Researcher: The target is lysozyme from Lampyrinae fireflies: MLKHVLLFVLFNLFYTSTLSKKFDIPVSVRCINCICQAATACNSKDGCRGETCGPFGISREYWIQSGRPTVNRLKPDDPESFLKCANDFYCSYFAIQKYMEKNTRDCNGDSKIDCDDFVAIHKLGRENCTQQLPESYAERYDYCQSVISD

The starting design is a 65-residue minibinder: QTLEERNFELIDKIAKKLGLEQFIVNDVKKLPPETLAEIMEAYESGELNEEEVMEQLVLAIIEAQ

How does it sit?

Modeller: Every structure and outcome here is computed, not measured. Binder helices 2 and 4 meet the target's aromatic Phe89, Tyr90 and Tyr93, using Phe23, Ile24, Asp27, Val58, Ile61 and Ile62. Binder Glu51 and Glu55 lie against target Val29, while Leu18 and Leu20 reach target Asn33. Each mutant is compared with the parent, the best design so far.

Researcher: Does Q56N, in helix 4, gain or lose affinity?

Modeller: Binder Gln56 has no stable target contact. The prediction is neither gain nor loss, so the parent stays. Asn56 only grazes target Leu19 and Lys21, and a shifted pose trades contacts elsewhere.

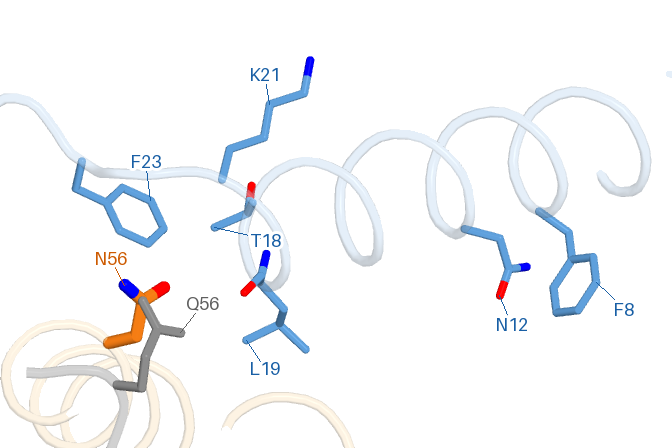
Q56N near target Phe8, Leu19 and Lys21, with the old side chain gray, the new one orange and the target's residues blue. In every panel, a dashed line is a polar contact in that particular model; some don't hold up in repeat predictions, and the text doesn't count them.

Researcher: Would L18I+L20G mature affinity?

Modeller: Binder Leu18, in helix 1, hydrogen-bonds through its backbone to target Asn33, and loop residue Leu20 rests on target Asn33 and Phe89. No, predicted affinity erodes. Ile18 meets target Arg30, but Gly20 hardly reaches Asn33. Lost packing and a floppier loop may contribute, though neither substitution is isolated.

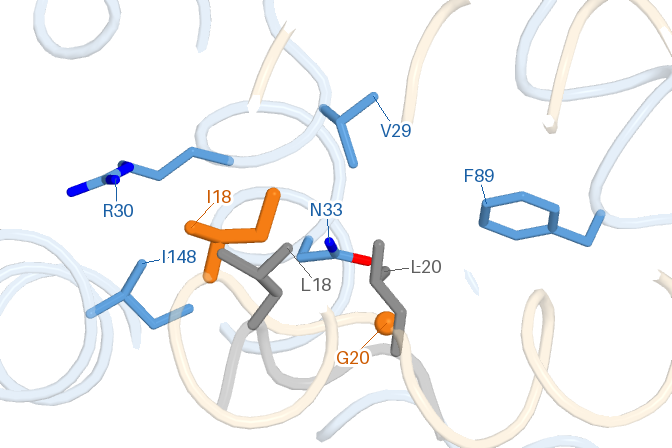
L18I+L20G beside target Arg30, Asn33 and Phe89.

Researcher: Does F23K+E51D bind more tightly than the parent?

Modeller: Binder Phe23, in helix 2, nestles against target Cys36, Pro55 and Phe89, while Glu51, in helix 4, salt-bridges target Arg30. No, it is expected to bind less tightly. Asp51 keeps the bridge, but the pose moves and Lys23 merely brushes target Tyr90. Lysine probably suits that nonpolar patch poorly.

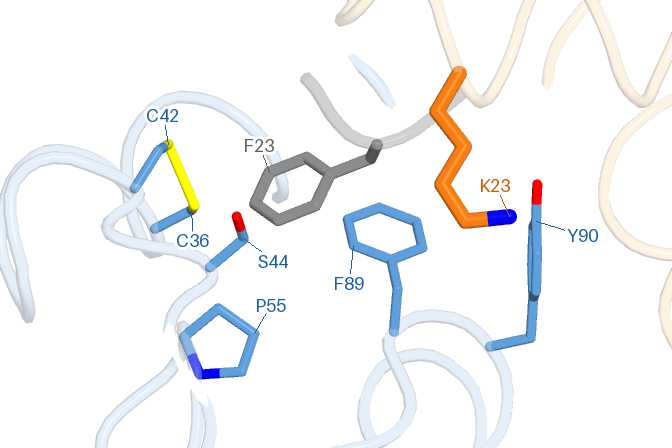
F23K among target Cys36, Pro55, Phe89 and Tyr90.

Researcher: Is E9S bad news for binding?

Modeller: Binder Glu9, in helix 1, makes no lasting target contact. The predicted news is neutral. Ser9 makes none either, which may explain the tolerance, although the pose shifts.

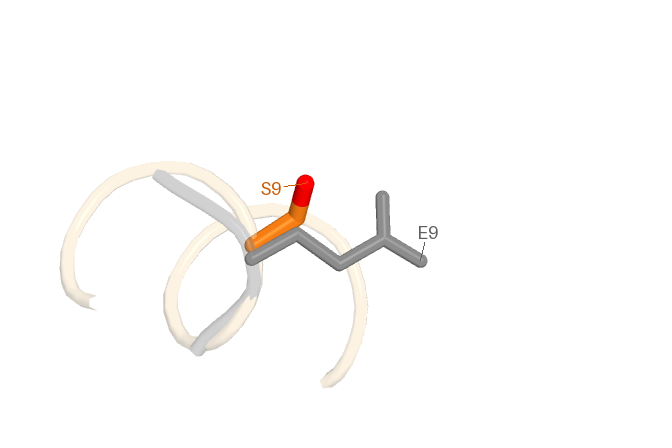
E9S with the old binder laid onto the new pose and no target residue close enough to draw.

Researcher: Your verdict on E51D alone: tighter, looser or the same?

Modeller: Binder Glu51 touches target Val29 besides bridging to Arg30. The same, by prediction, so the parent stays. Asp51 gives up packing but retains the salt bridge. That points to F23K as the liability in the earlier pair.

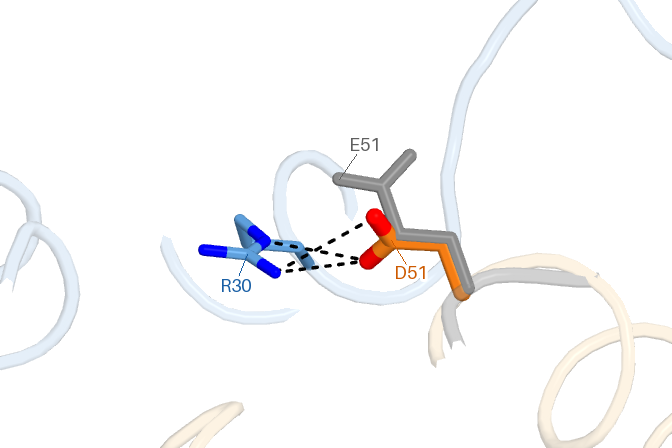
E51D beside target Arg30, with the old binder laid onto the new pose.

Researcher: Does E51L gain or lose affinity?

Modeller: This replaces the same acidic partner of target Arg30. It loses predicted affinity. Leu51 still lies against target Val29 and Arg30 but cannot form a salt bridge. Since aspartate is tolerated, charge seems to matter more than packing in this parent.

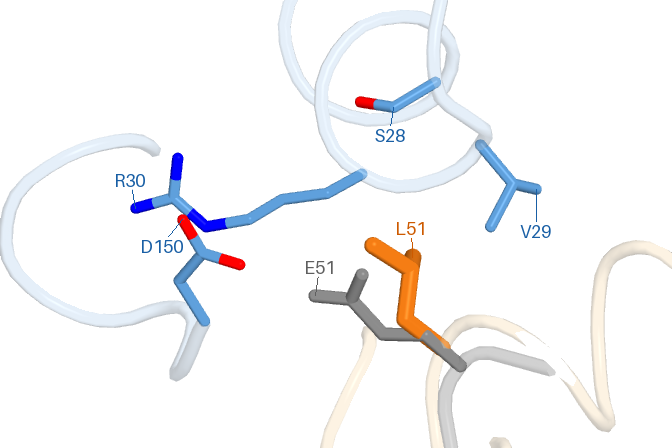
E51L near target Ser28, Val29 and Arg30.

Researcher: Would I24V+E55Y count as affinity-maturing?

Modeller: Binder Ile24, in helix 2, touches target Phe89, and Glu55, in helix 4, touches target Ile25 and Val29. Yes, predicted affinity matures, and this mutant becomes the parent. In a shifted pose, Val24's backbone hydrogen-bonds to target Tyr90, and Tyr55 settles among target Phe23, Ile25, Tyr93, Phe94 and Gln97. A ring plausibly suits that largely hydrophobic surface better than a carboxylate, but the credit cannot be divided between the substitutions.

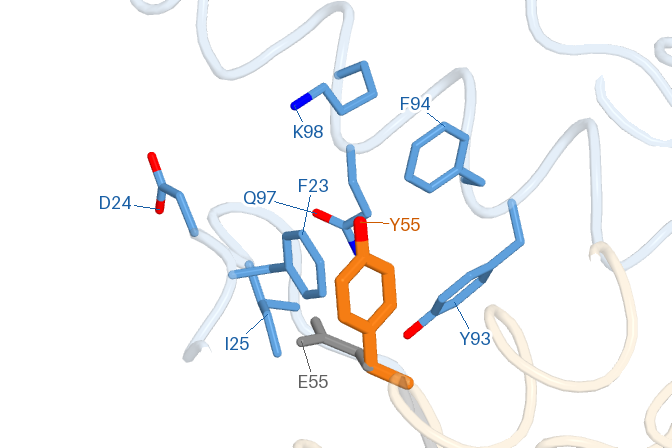
E55Y among target Phe23, Ile25, Tyr93, Phe94 and Gln97, with the old binder laid onto the new pose.

Researcher: Does I39L+I62V bind more tightly than this parent?

Modeller: Binder Ile39, in helix 3, lacks steady target contact, whereas Ile62, in helix 4, covers target Tyr90, Cys91 and Phe94. No, modelled binding is less tight. Leu39 stays off the interface and Val62 loses target Phe94, so shorter reach may be responsible.

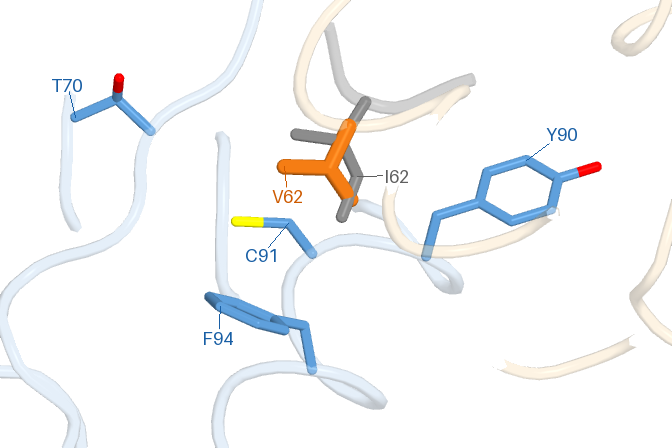
I62V beside target Tyr90, Cys91 and Phe94.

Researcher: Is L59I+I62A bad news?

Modeller: Binder Leu59 rests on target Phe23 and Phe94, a helical turn from Ile62 and its patch. Yes, predicted binding suffers badly. Ile59 keeps only target Phe94, and Ala62 only Tyr90. Together they apparently leave the aromatic surface poorly covered.

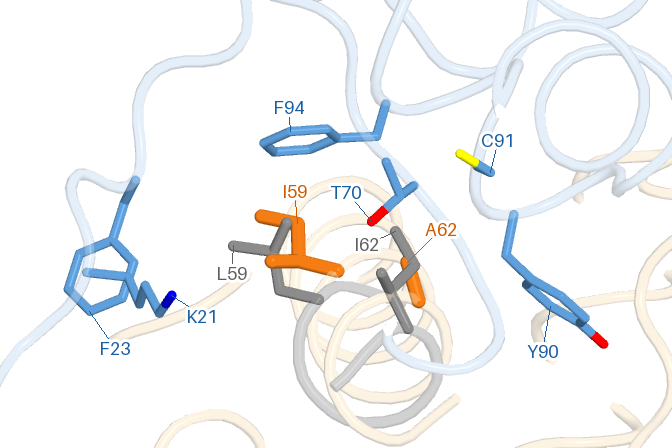
L59I+I62A near target Phe23, Tyr90, Cys91 and Phe94.

Researcher: And Q56N on the current parent: tighter, looser or the same?

Modeller: Binder Gln56 now hydrogen-bonds to the backbone of target Lys21. Tighter, in the prediction, so Q56N joins I24V+E55Y in the parent. Asn56 only skims target Phe8, but the pose adjusts: binder Phe23 and Val24 gain packing against target Phe89, and binder Lys17's backbone bonds to target Arg30, while some other contacts go. The benefit seems indirect and dependent on context, since this substitution is neutral in the starting design.

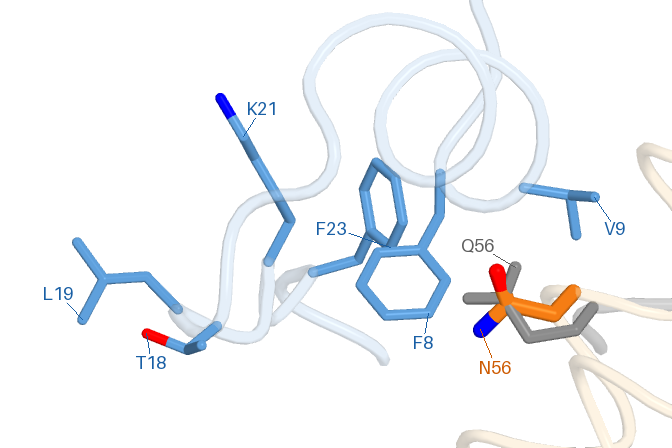
Q56N near target Phe8, Lys21 and Phe23.

Researcher: Does L18F+T35D gain or lose affinity?

Modeller: Binder Leu18 now leans on target Val29, and Thr35, in helix 3, grazes target Val9. Predicted affinity falls sharply. Phe18 retains Val29, Asp35 has no stable contact, and the pose moves, breaking binder Lys17's bond to target Arg30. Either the bulk or the new charge could be responsible.

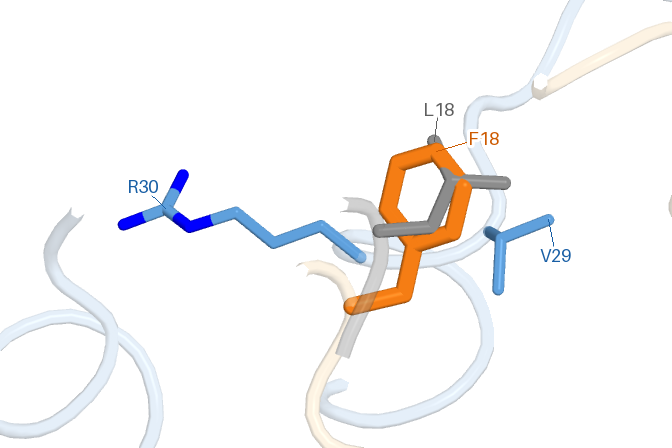
L18F beside target Val29 and Arg30.

Researcher: Would L18V mature affinity?

Modeller: This shortens the same leucine on target Val29. No, computed affinity erodes severely. Val18 still reaches Val29, but binder Phe23 and Val24 slip off target Phe89. Leucine's shape may help position the neighbouring helix.

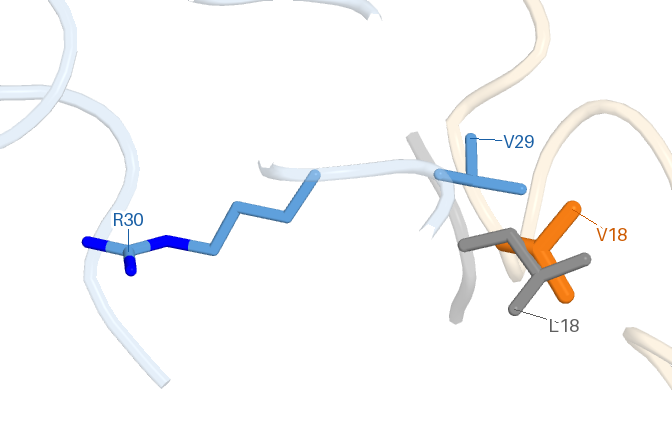
L18V beside target Val29 and Arg30.

Researcher: Does I39K+L48Y bind more tightly?

Modeller: Binder Ile39 is off the interface, while loop residue Leu48 touches target Phe8. No, it is predicted to bind far less tightly. Neither new residue holds a target contact, and the pose changes. Losing Phe8 may matter, or lysine may disturb the binder's own packing.

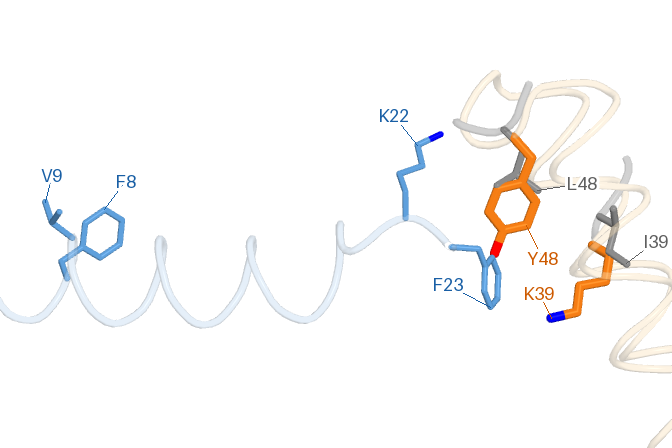
I39K+L48Y with target Phe8, Val9, Lys22 and Phe23.

Researcher: Is E52D+N56S bad news for binding?

Modeller: In helix 4, binder Glu52 rests on target Ile25 and Asn56 skims target Phe8. No, the prediction is neutral, and the parent stays. Asp52 lies against target Phe23, which Ser56 just brushes. Short polar residues seem acceptable at both positions.

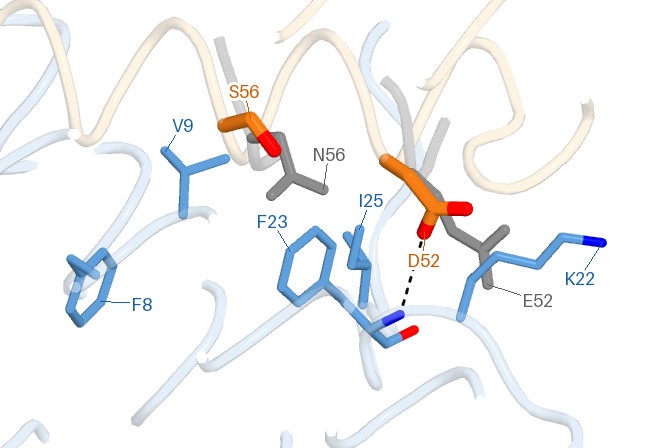
E52D+N56S near target Phe8, Phe23 and Ile25.

Researcher: What is the verdict on E52P?

Modeller: This replaces the same glutamate on target Ile25. Far looser, by prediction. No reliable pose emerges, so there are no contacts to interpret. Proline lacks a backbone amide hydrogen and may distort helix 4 where aspartate would not.

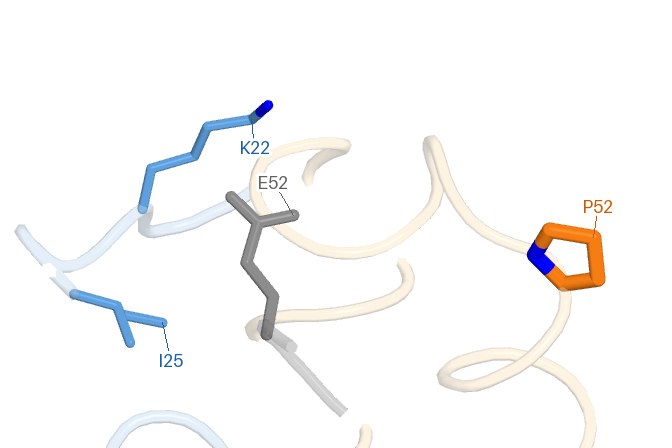
E52P laid onto the earlier design's pose, near target Lys22 and Ile25.

Researcher: Does E47W gain or lose affinity?

Modeller: Binder Glu47, in a loop, lightly touches target Phe8 and Leu19. The computed loss is large. Trp47 hydrogen-bonds to target Ser20's backbone and, through its own backbone, to target Lys22, but binder Val24 leaves target Phe89 and Tyr90. The new peripheral bonds may come at the expense of central packing.

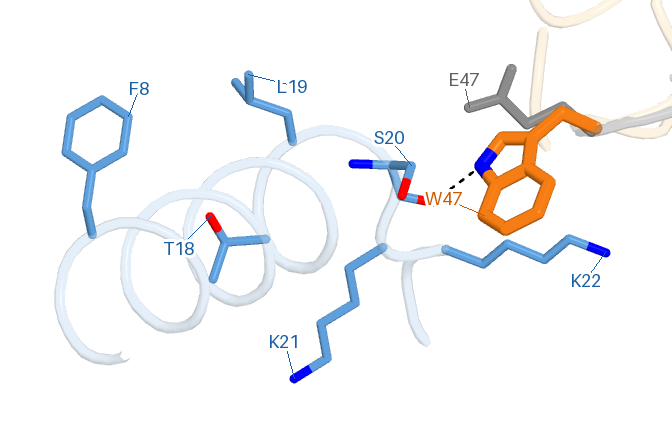
E47W near target Phe8, Leu19, Ser20 and Lys22.

Researcher: Would Y55I+I61F be affinity-maturing?

Modeller: Binder Tyr55 spans the patch around target Ile25, Tyr93 and Phe94, and Ile61, also in helix 4, meets target Tyr90. No, predicted affinity erodes greatly, and no trustworthy pose remains. Removing one ring may leave a gap, or adding the other may cause crowding.

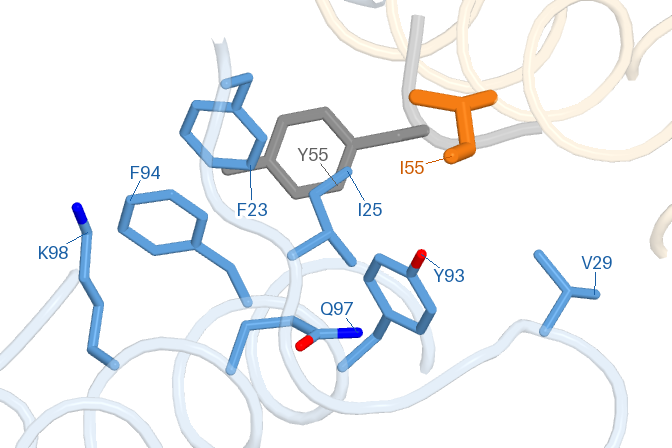
Y55I with target Phe23, Ile25, Tyr93, Phe94 and Gln97.

Researcher: Does A60E+I61M bind more tightly?

Modeller: Binder Ala60 has no steady target partner, while its neighbour Ile61 sits on target Tyr90. No, modelled binding is much weaker. Glu60 finds no partner and Met61 keeps Tyr90, but the pose shifts and binder Val24 loses target Phe89 and Tyr90. The contacts do not reveal which substitution drives this.

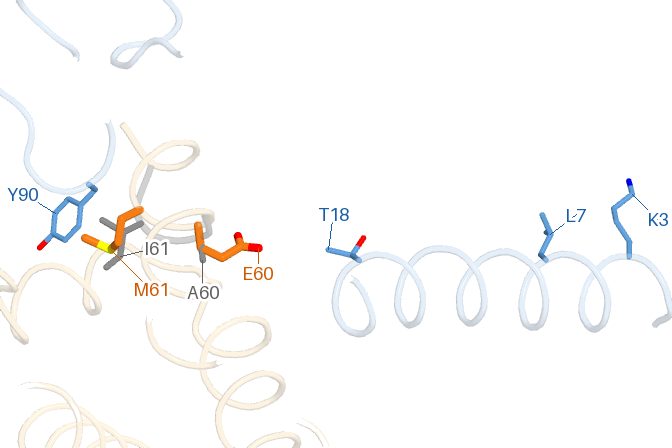
A60E+I61M with target Lys3, Leu7, Thr18 and Tyr90.

Researcher: Is N7D+N56Q bad news?

Modeller: Binder Asn7, in helix 1, is off the interface, and Asn56 grazes target Phe8. Yes, predicted binding suffers. Asp7 stays uninvolved and Gln56 meets target Phe23, but the contacts with target Arg30 and Phe89 that came with Q56N disappear. That suggests glutamine undoes the gain, though N7D may contribute.

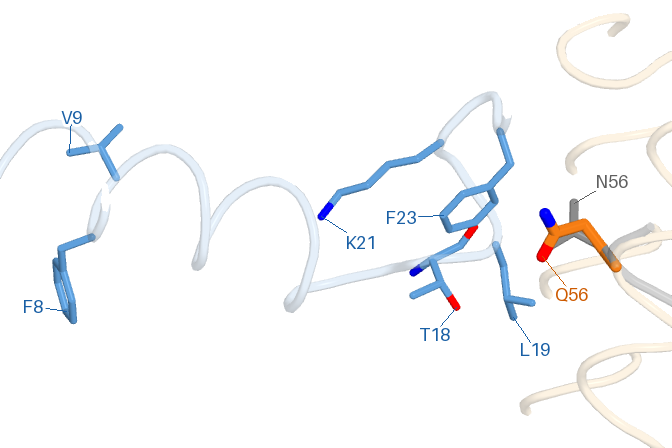
N56Q near target Phe8, Lys21 and Phe23.

Researcher: Which design is best overall?

Modeller: I24V+E55Y+Q56N, which has a confidently modelled interface and is predicted to bind far better than the start: QTLEERNFELIDKIAKKLGLEQFVVNDVKKLPPETLAEIMEAYESGELNEEEVMYNLVLAIIEAQ

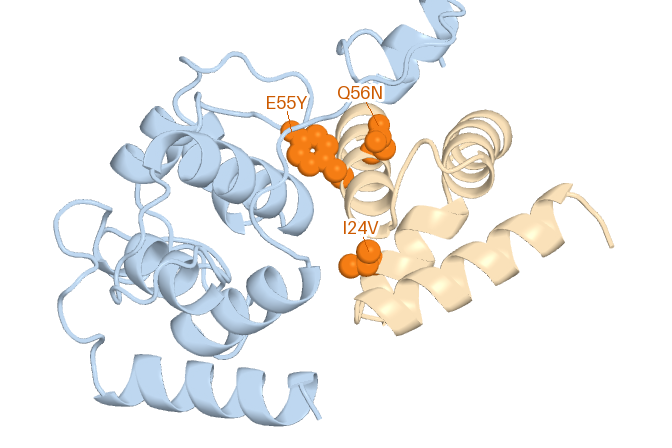
The final complex, with the target pale blue, the binder pale orange and the I24V+E55Y+Q56N side chains as orange spheres.

Researcher: What does this target want from a binder?

Modeller: The predictions favor well-fitted hydrophobic cover for target Phe89, Tyr90, Tyr93 and Phe94. On the binder, that means aromatic rings at 23 and 55, valines at 24 and 58, and larger aliphatic side chains at 59, 61 and 62. Binder Leu18 suits target Val29, and Asp27 adds a hydrogen bond to target Tyr90. With Val24 and Tyr55 present, a short polar residue is favored at binder position 56. An acid at 51 is favored in the starting pose, although its salt bridge to target Arg30 is absent from the final one.

The predictions argue against valine at binder position 18, proline at 52 and tryptophan at 47. Paired substitutions also caution against trimming 20 or 62, putting lysine at 23, or enlarging 48 or 61. Above all, they disfavor gaining contacts at the rim while loosening the packing on target Phe89 and Tyr90.